The target was a DUF427 domain-containing protein from Phyllobacteriaceae, and the sequence used may represent a single domain of it. Its binding site spanned several strands and adjoining loops, where hydrophobic side chains lay among polar and charged ones.

Target sequence: MQPLAANSARHPGALTITPFNGTVTVRFSDAIVASTERAKVLHEEGHDPVFYIPFEDIYFDLLEKTNTTRRSPSKGTASYWRVHAVGGSADDFMWAYETPDTPAKAIARHGAFDPDKARIDADPAEDKRHTPHIPE

Starting minibinder, 66 residues: SLAAVQLIGELRFLRRKVPRASSTLLRIFRKALPSMERRAAALDEESMREYRRLRDAVEEALRARQ

Predicted starting complex, target first:
Amino acid sequence: MQPLAANSARHPGALTITPFNGTVTVRFSDAIVASTERAKVLHEEGHDPVFYIPFEDIYFDLLEKTNTTRRSPSKGTASYWRVHAVGGSADDFMWAYETPDTPAKAIARHGAFDPDKARIDADPAEDKRHTPHIPE
Amino acid sequence: SLAAVQLIGELRFLRRKVPRASSTLLRIFRKALPSMERRAAALDEESMREYRRLRDAVEEALRARQ
Repeated sequence: MQPLAANSARHPGALTITPFNGTVTVRFSDAIVASTERAKVLHEEGHDPVFYIPFEDIYFDLLEKTNTTRRSPSKGTASYWRVHAVGGSADDFMWAYETPDTPAKAIARHGAFDPDKARIDADPAEDKRHTPHIPE
Repeated sequence: SLAAVQLIGELRFLRRKVPRASSTLLRIFRKALPSMERRAAALDEESMREYRRLRDAVEEALRARQ
């Protein structure tokens, strides 16, 4: 019989940040806000996975940094941006940890997008290890 | 117009990515071209010129990566 790991009294909040192998495109309505081949995925216990996109791959001309901030116990303080485009705007559209705590250091200078406000399309890379079949 | 300025900005943002984009990303850009053409055609000739610059860059880059 195996004992429970720390007998189920474990502290929450283990997080893992891994590269996404593929492309991610972010839109607000029909406007493209981000396009990247270098996204990262943040996995955190108790939360859905989140794409983080390098700032170099974000079209900031549509974004306005606001005074909204929120504290995450595991990641640090998030800053927030609103989006402005023809036909509308949305508050709290993107966030970023500008000085992340150590567990989240890999997402410094990366932005994440609210899936209820952004259209996020991820296309995983195709496996290119293809050996031509030699007919018999 | 404001819509034209926004679309031209989007087109230029994408075109800046073309030189280093993988074939996979370029195919995603190509898939978006019909929608961007419709938006540009509804606006003005400057938007259409910027659309064509993106289209030509994407098609040229895809040929080069065969």

The binder met this surface with two helices and the loop between them. Each mutant was made from, and compared with, the best design up to that point, called the template. All structures and binding effects, however plausible, were predicted rather than measured.

## Mutant 1: A3V and R27M

Binder Ala3, in the first helix, rested against target Val86, while binder Arg27, in the second, had no consistent partner. The mutant combining A3V and R27M ranked lower than the starting design and was dropped. Val3 still met Val86 and Met27 remained unengaged, so the contacts did not explain the decline.

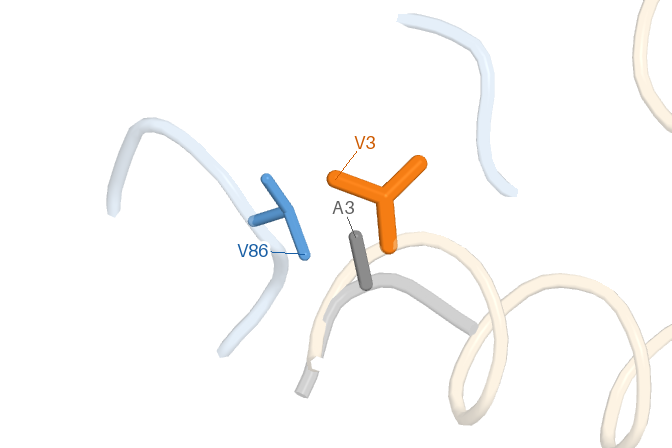
The A3V swap beside target Val86, with the old side chain in gray, the new one in orange and the target residue in blue. Each close-up shows one of several predicted models, with close polar atoms joined by dashes; some don't hold up in repeat predictions, and the text doesn't count them.

## Mutant 2: K17L

K17L replaced a first-helix lysine that lay against target Ser35, hydrogen-bonded to its backbone and formed a salt bridge with target Asp57. The swap was predicted to boost binding and entered the template. Leu17 only grazed the target, and binder Ile28 lost its contacts, but binder Arg20 now paired with Asp57 and bonded to the backbone of target Glu56. Removing the lysine may have let this nearby arginine take over the acidic loop.

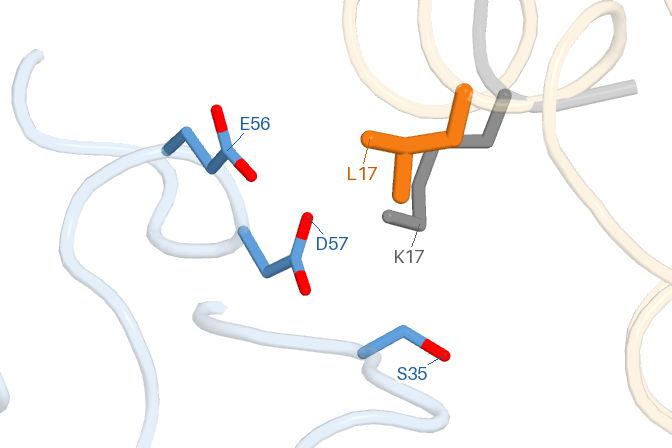
K17L with target Ser35, Glu56 and Asp57.

## Mutant 3: L25F

Binder Leu25, in the second helix, sat against target Thr23 and Glu37. With L25F, the design scored below the template, so leucine stayed. The ring additionally reached target Ser35 and Thr36, but binder Leu2 lost its packing against target Val86. The extra bulk may have shifted the binder at the expense of a distant contact.

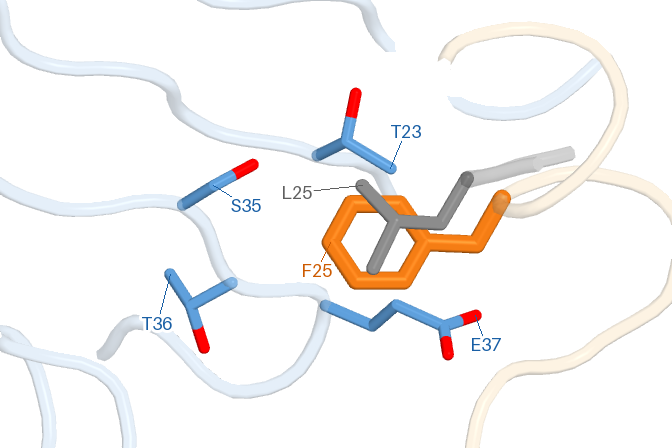
L25F with target Thr23, Ser35, Thr36 and Glu37.

## Mutant 4: G9V and L25N

G9V added a side chain where the first helix skimmed target Tyr59, and L25N replaced the leucine touching target Thr23 and Glu37. The pair ranked far lower and was discarded. No reliable binding arrangement emerged, leaving both crowding by valine and the loss of leucine's nonpolar surface as possible causes.

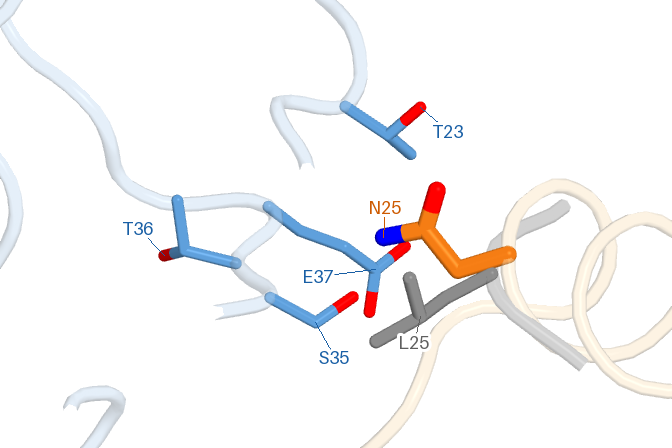
L25N near target Thr23, Ser35, Thr36 and Glu37, with the mutant laid onto the template's pose.

## Mutant 5: S22I and F29N

Ser22, in the binder's loop, hydrogen-bonded to target Glu37 through both backbone and side chain, while Phe29, in its second helix, brushed target Ser35. Together, S22I and F29N were predicted to diminish binding greatly, and neither was kept. Ile22 retained the backbone bond and leaned on target Glu37 and Arg38, whereas Asn29 found no lasting partner. Losing either the hydroxyl or the aromatic ring could have been responsible.

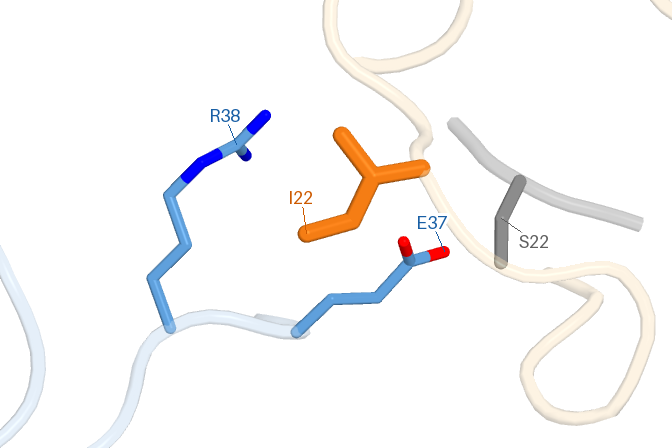
S22I with target Glu37 and Arg38.

## Mutant 6: L25N

L25N was next made alone, again removing the leucine that covered target Thr23 and Glu37. It scored far below the template and was set aside. Asn25 kept Thr23 and gained a hydrogen bond to target Ser35, but no longer touched Glu37. The new bond apparently could not repay the lost packing and the cost of stripping water from an amide.

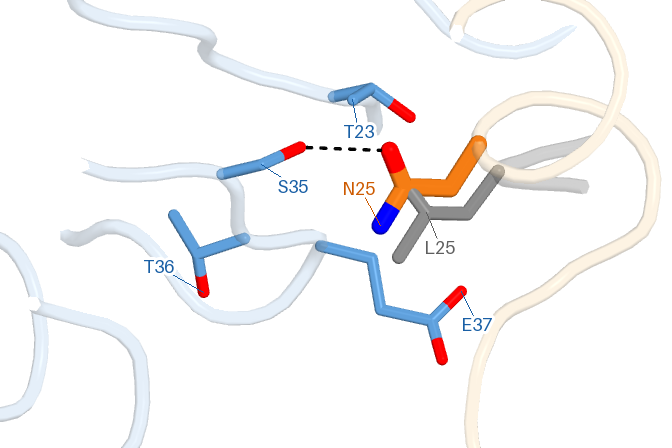
L25N with target Thr23, Ser35, Thr36 and Glu37.

## Mutant 7: L25H and A32E

L25H changed the same leucine beside target Thr23 and Glu37, while A32E replaced a second-helix alanine that scarcely reached target Arg27. This mutant ranked far higher and became the template. His25 hydrogen-bonded to target Ser35 and lay against Thr36 and Glu37, and Glu32 formed a salt bridge with target Arg27. Binder Ile28 also regained target Thr23 and Asp123. Histidine may have suited this polar patch by combining a hydrogen bond with a compact ring, although neither swap was tested alone.

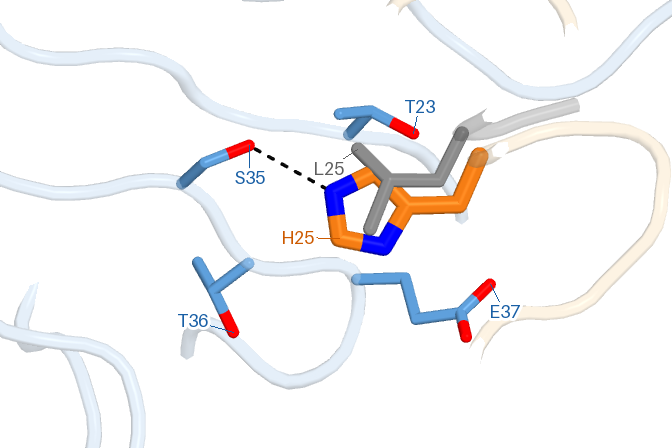
L25H with target Thr23, Ser35, Thr36 and Glu37.

## Mutant 8: L2A and I28R

Binder Leu2 now made only glancing contact with target Val86, while Ile28, in the second helix, rested on target Thr23 and Asp123. The combination of L2A and I28R scored above the template, and both were carried forward. Ala2 remained peripheral. Arg28 kept Thr23, hydrogen-bonded to target Thr25 and formed a salt bridge with Asp123. These polar contacts plausibly outweighed repulsion from nearby target Arg27, though a contribution from L2A could not be excluded.

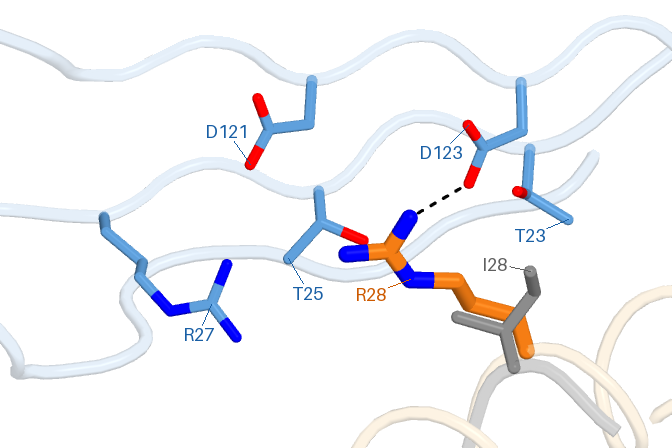
I28R with target Thr23, Thr25, Arg27, Asp121 and Asp123.

## Mutant 9: E10D and R20A

E10D shortened a first-helix glutamate that touched target Ala31 and bonded to the backbone of target Ile32. R20A removed the loop arginine engaging target Glu56 and Asp57. Predicted binding diminished sharply, and the template stood. The mutant could not be placed on the target with confidence, perhaps because aspartate fell short of the strand, alanine could not hold the acidic loop, or both.

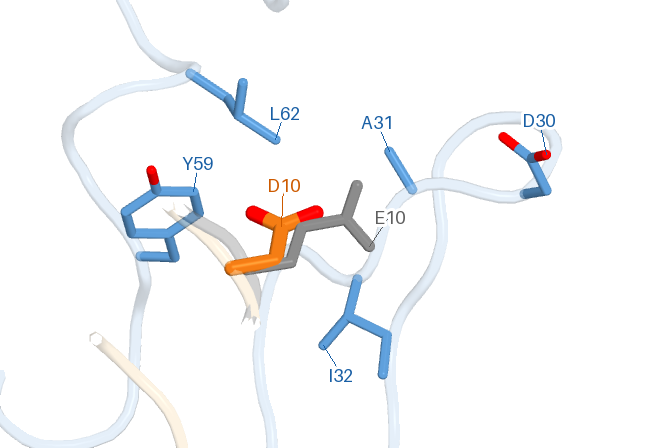
E10D near target Asp30, Ala31 and Ile32, with the mutant superimposed on the template's pose.

## Mutant 10: E10A and F13V

E10A removed the same glutamate from target Ala31 and Ile32, and F13V replaced a first-helix ring nestled against target Ala34, Asp57, Ile58 and Tyr59. The mutant ranked far lower and was not retained. Its position on the target was uncertain. Alanine offers no side-chain hydrogen bond and valine covers less surface than phenylalanine, so either swap may have removed an anchor.

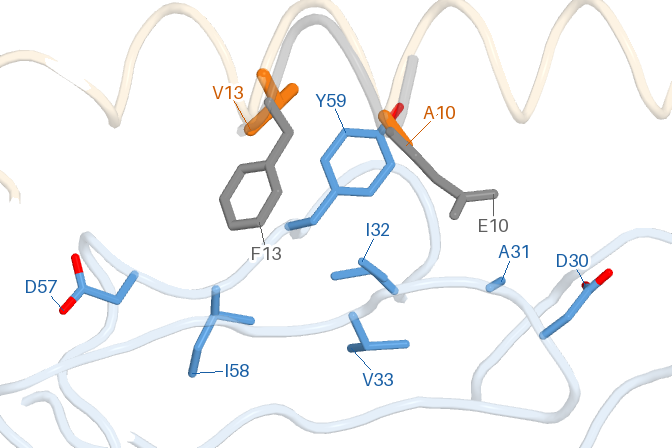
F13V and E10A near target Ala31, Ile32, Asp57, Ile58 and Tyr59, overlaid on the template's pose.

## Mutant 11: M36I

Binder Met36, in the second helix, lay against target Ile32. M36I scored about level with the template, which kept its methionine. Ile36 made no persistent contact, and binder Arg28 lost its bond to target Thr25, suggesting that neither interaction contributed much.

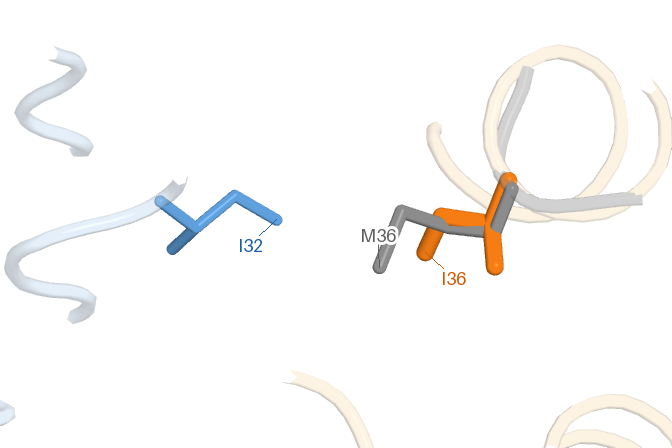
M36I with target Ile32.

## Mutant 12: F13M and R27W

F13M exchanged the ring contacting target Ala34, Asp57, Ile58 and Tyr59 for a flexible chain, while R27W altered the binder's unengaged Arg27. The result scored far below the template and was dropped. Met13 held only Tyr59, and Trp27 reached target His130, outside the main site. Reduced packing at position 13 seemed the likelier cause, but the swaps were not separated.

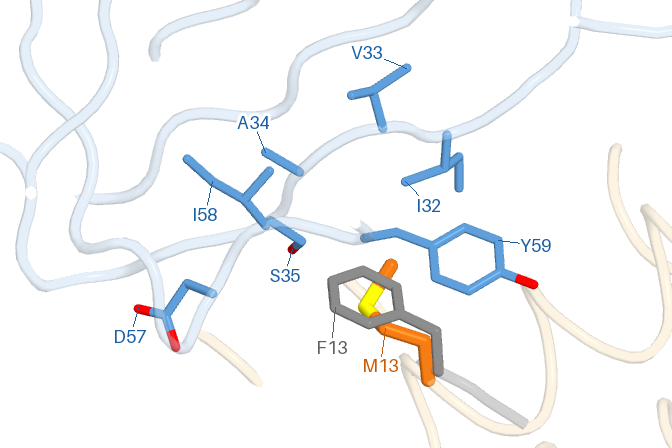
F13M with target Ala34, Asp57, Ile58, Tyr59 and their neighbors.

## Mutant 13: S22V

S22V changed only the loop serine whose backbone and hydroxyl both bonded to target Glu37. It was predicted to diminish binding substantially, so serine remained. Val22 preserved the backbone bond but offered the carboxylate a nonpolar side chain, and new hydrogen bonds from binder Thr24 and His25 evidently did not compensate. In agreement with the earlier isoleucine mutant, this pointed to a need for serine's hydroxyl, or to a loop that tolerated branched side chains poorly.

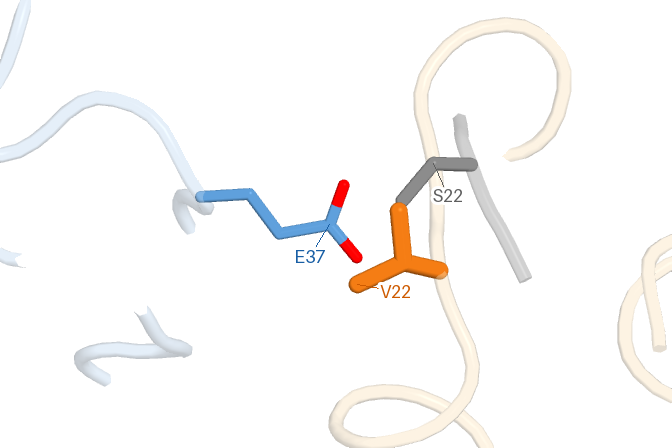
S22V with target Glu37.

## Mutant 14: R20W and H25Y

Binder Arg20 engaged target Glu56 and Asp57, and binder His25 met target Ser35, Thr36 and Glu37. With R20W and H25Y, the design ranked far lower, leaving the template in place. Trp20 merely brushed Glu37, while Tyr25 kept Ser35 and Glu37 but traded target Thr36 for Thr23. The lost salt bridge probably mattered, although tyrosine's bulk, like that of phenylalanine earlier, may also have been costly.

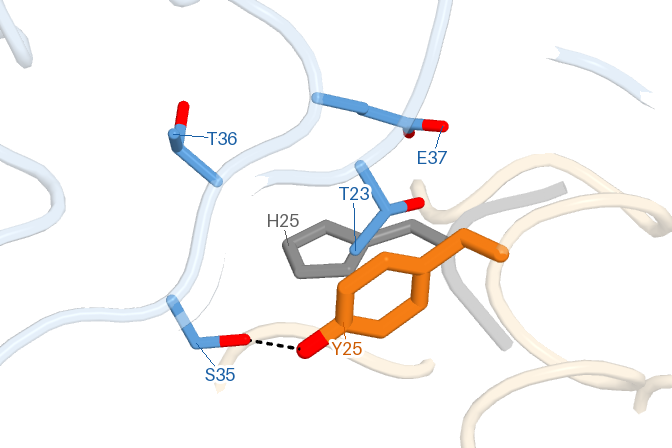
H25Y with target Thr23, Ser35, Thr36 and Glu37.

## Mutant 15: R16F and R39H

R16F replaced a first-helix arginine at the fringe of target Tyr59. R39H replaced a second-helix arginine that held target Asp30 through a salt bridge and a bond to its backbone. This mutant scored far below the template and was discarded. The binder adopted a different pose, with Phe16 against target Pro49 and Phe51, and His39 without a stable partner. Either losing the Asp30 anchor or adding an exposed ring could have prompted the move.

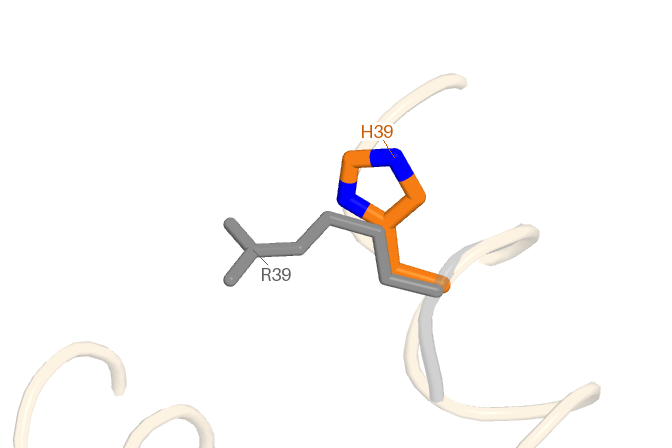
R39H with the old binder laid onto the new pose and no target residue close enough to be drawn.

## Mutant 16: E32Q

E32Q neutralized the second-helix glutamate paired with target Arg27. Predicted binding was essentially unchanged, and the template kept Glu32. Gln32 hydrogen-bonded to target Thr25, while binder Arg28 lost its own bond to that residue. The salt bridge therefore appeared replaceable, and was unlikely by itself to explain the large gain in mutant 7.

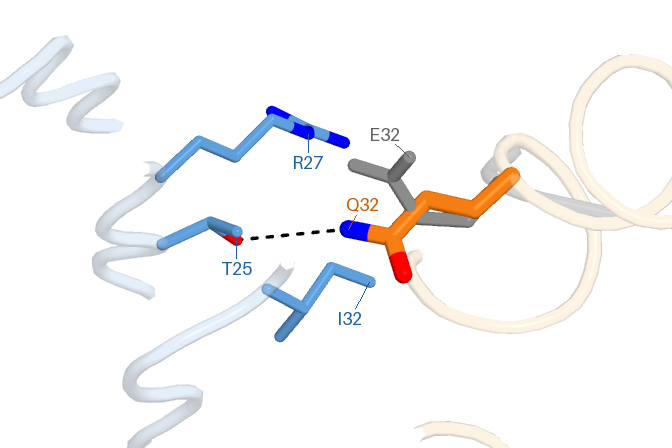
E32Q with target Thr25, Arg27 and Ile32.

## The final design and the target's preferences

The best design was mutant 8, which carried L2A, K17L, L25H, I28R and A32E and ranked far higher than the starting binder.

Final sequence: SAAAVQLIGELRFLRRLVPRASSTHLRRFRKELPSMERRAAALDEESMREYRRLRDAVEEALRARQ

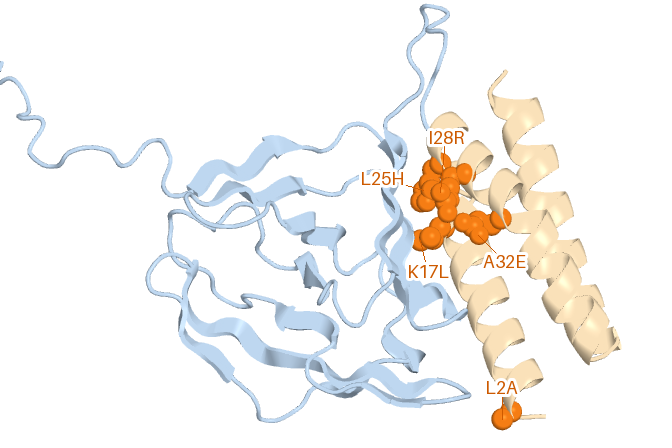
The whole final complex, with the target in pale blue, the binder in pale orange and the side chains that differ from the start as orange spheres.

Along the binder's first helix, the predictions favored an aromatic Phe13 against target Ala34 and Asp57 to Tyr59, and a full-length Glu10 reaching the backbone of target Ile32, although both were changed only in double mutants. Binder Gln6 and Leu14 contacted target Val86 and Ile32, respectively, but were never varied. Leucine was preferred to lysine at position 17. In the binder's loop, the favored arrangement placed a positive Arg20 at target Glu56 and Asp57, and a small, hydroxyl-bearing Ser22 at target Glu37.

Along the second helix, the predictions favored polar side chains matched to their partners: His25 at target Ser35 to Glu37, Arg28 at target Asp123, and Arg39 at target Asp30, each again supported by paired swaps. Binder position 32 accepted glutamate or glutamine, and position 36 methionine or isoleucine.

The clearest choices to avoid were valine at binder position 22 and asparagine or, less severely, phenylalanine at position 25. Every mutant that replaced Glu10, Phe13, Arg20 or Arg39 also ranked far lower. Added contacts alone did not ensure better predicted binding, which seemed to depend on keeping the aromatic anchor while giving the target's acidic residues and exposed backbone polar partners of suitable reach.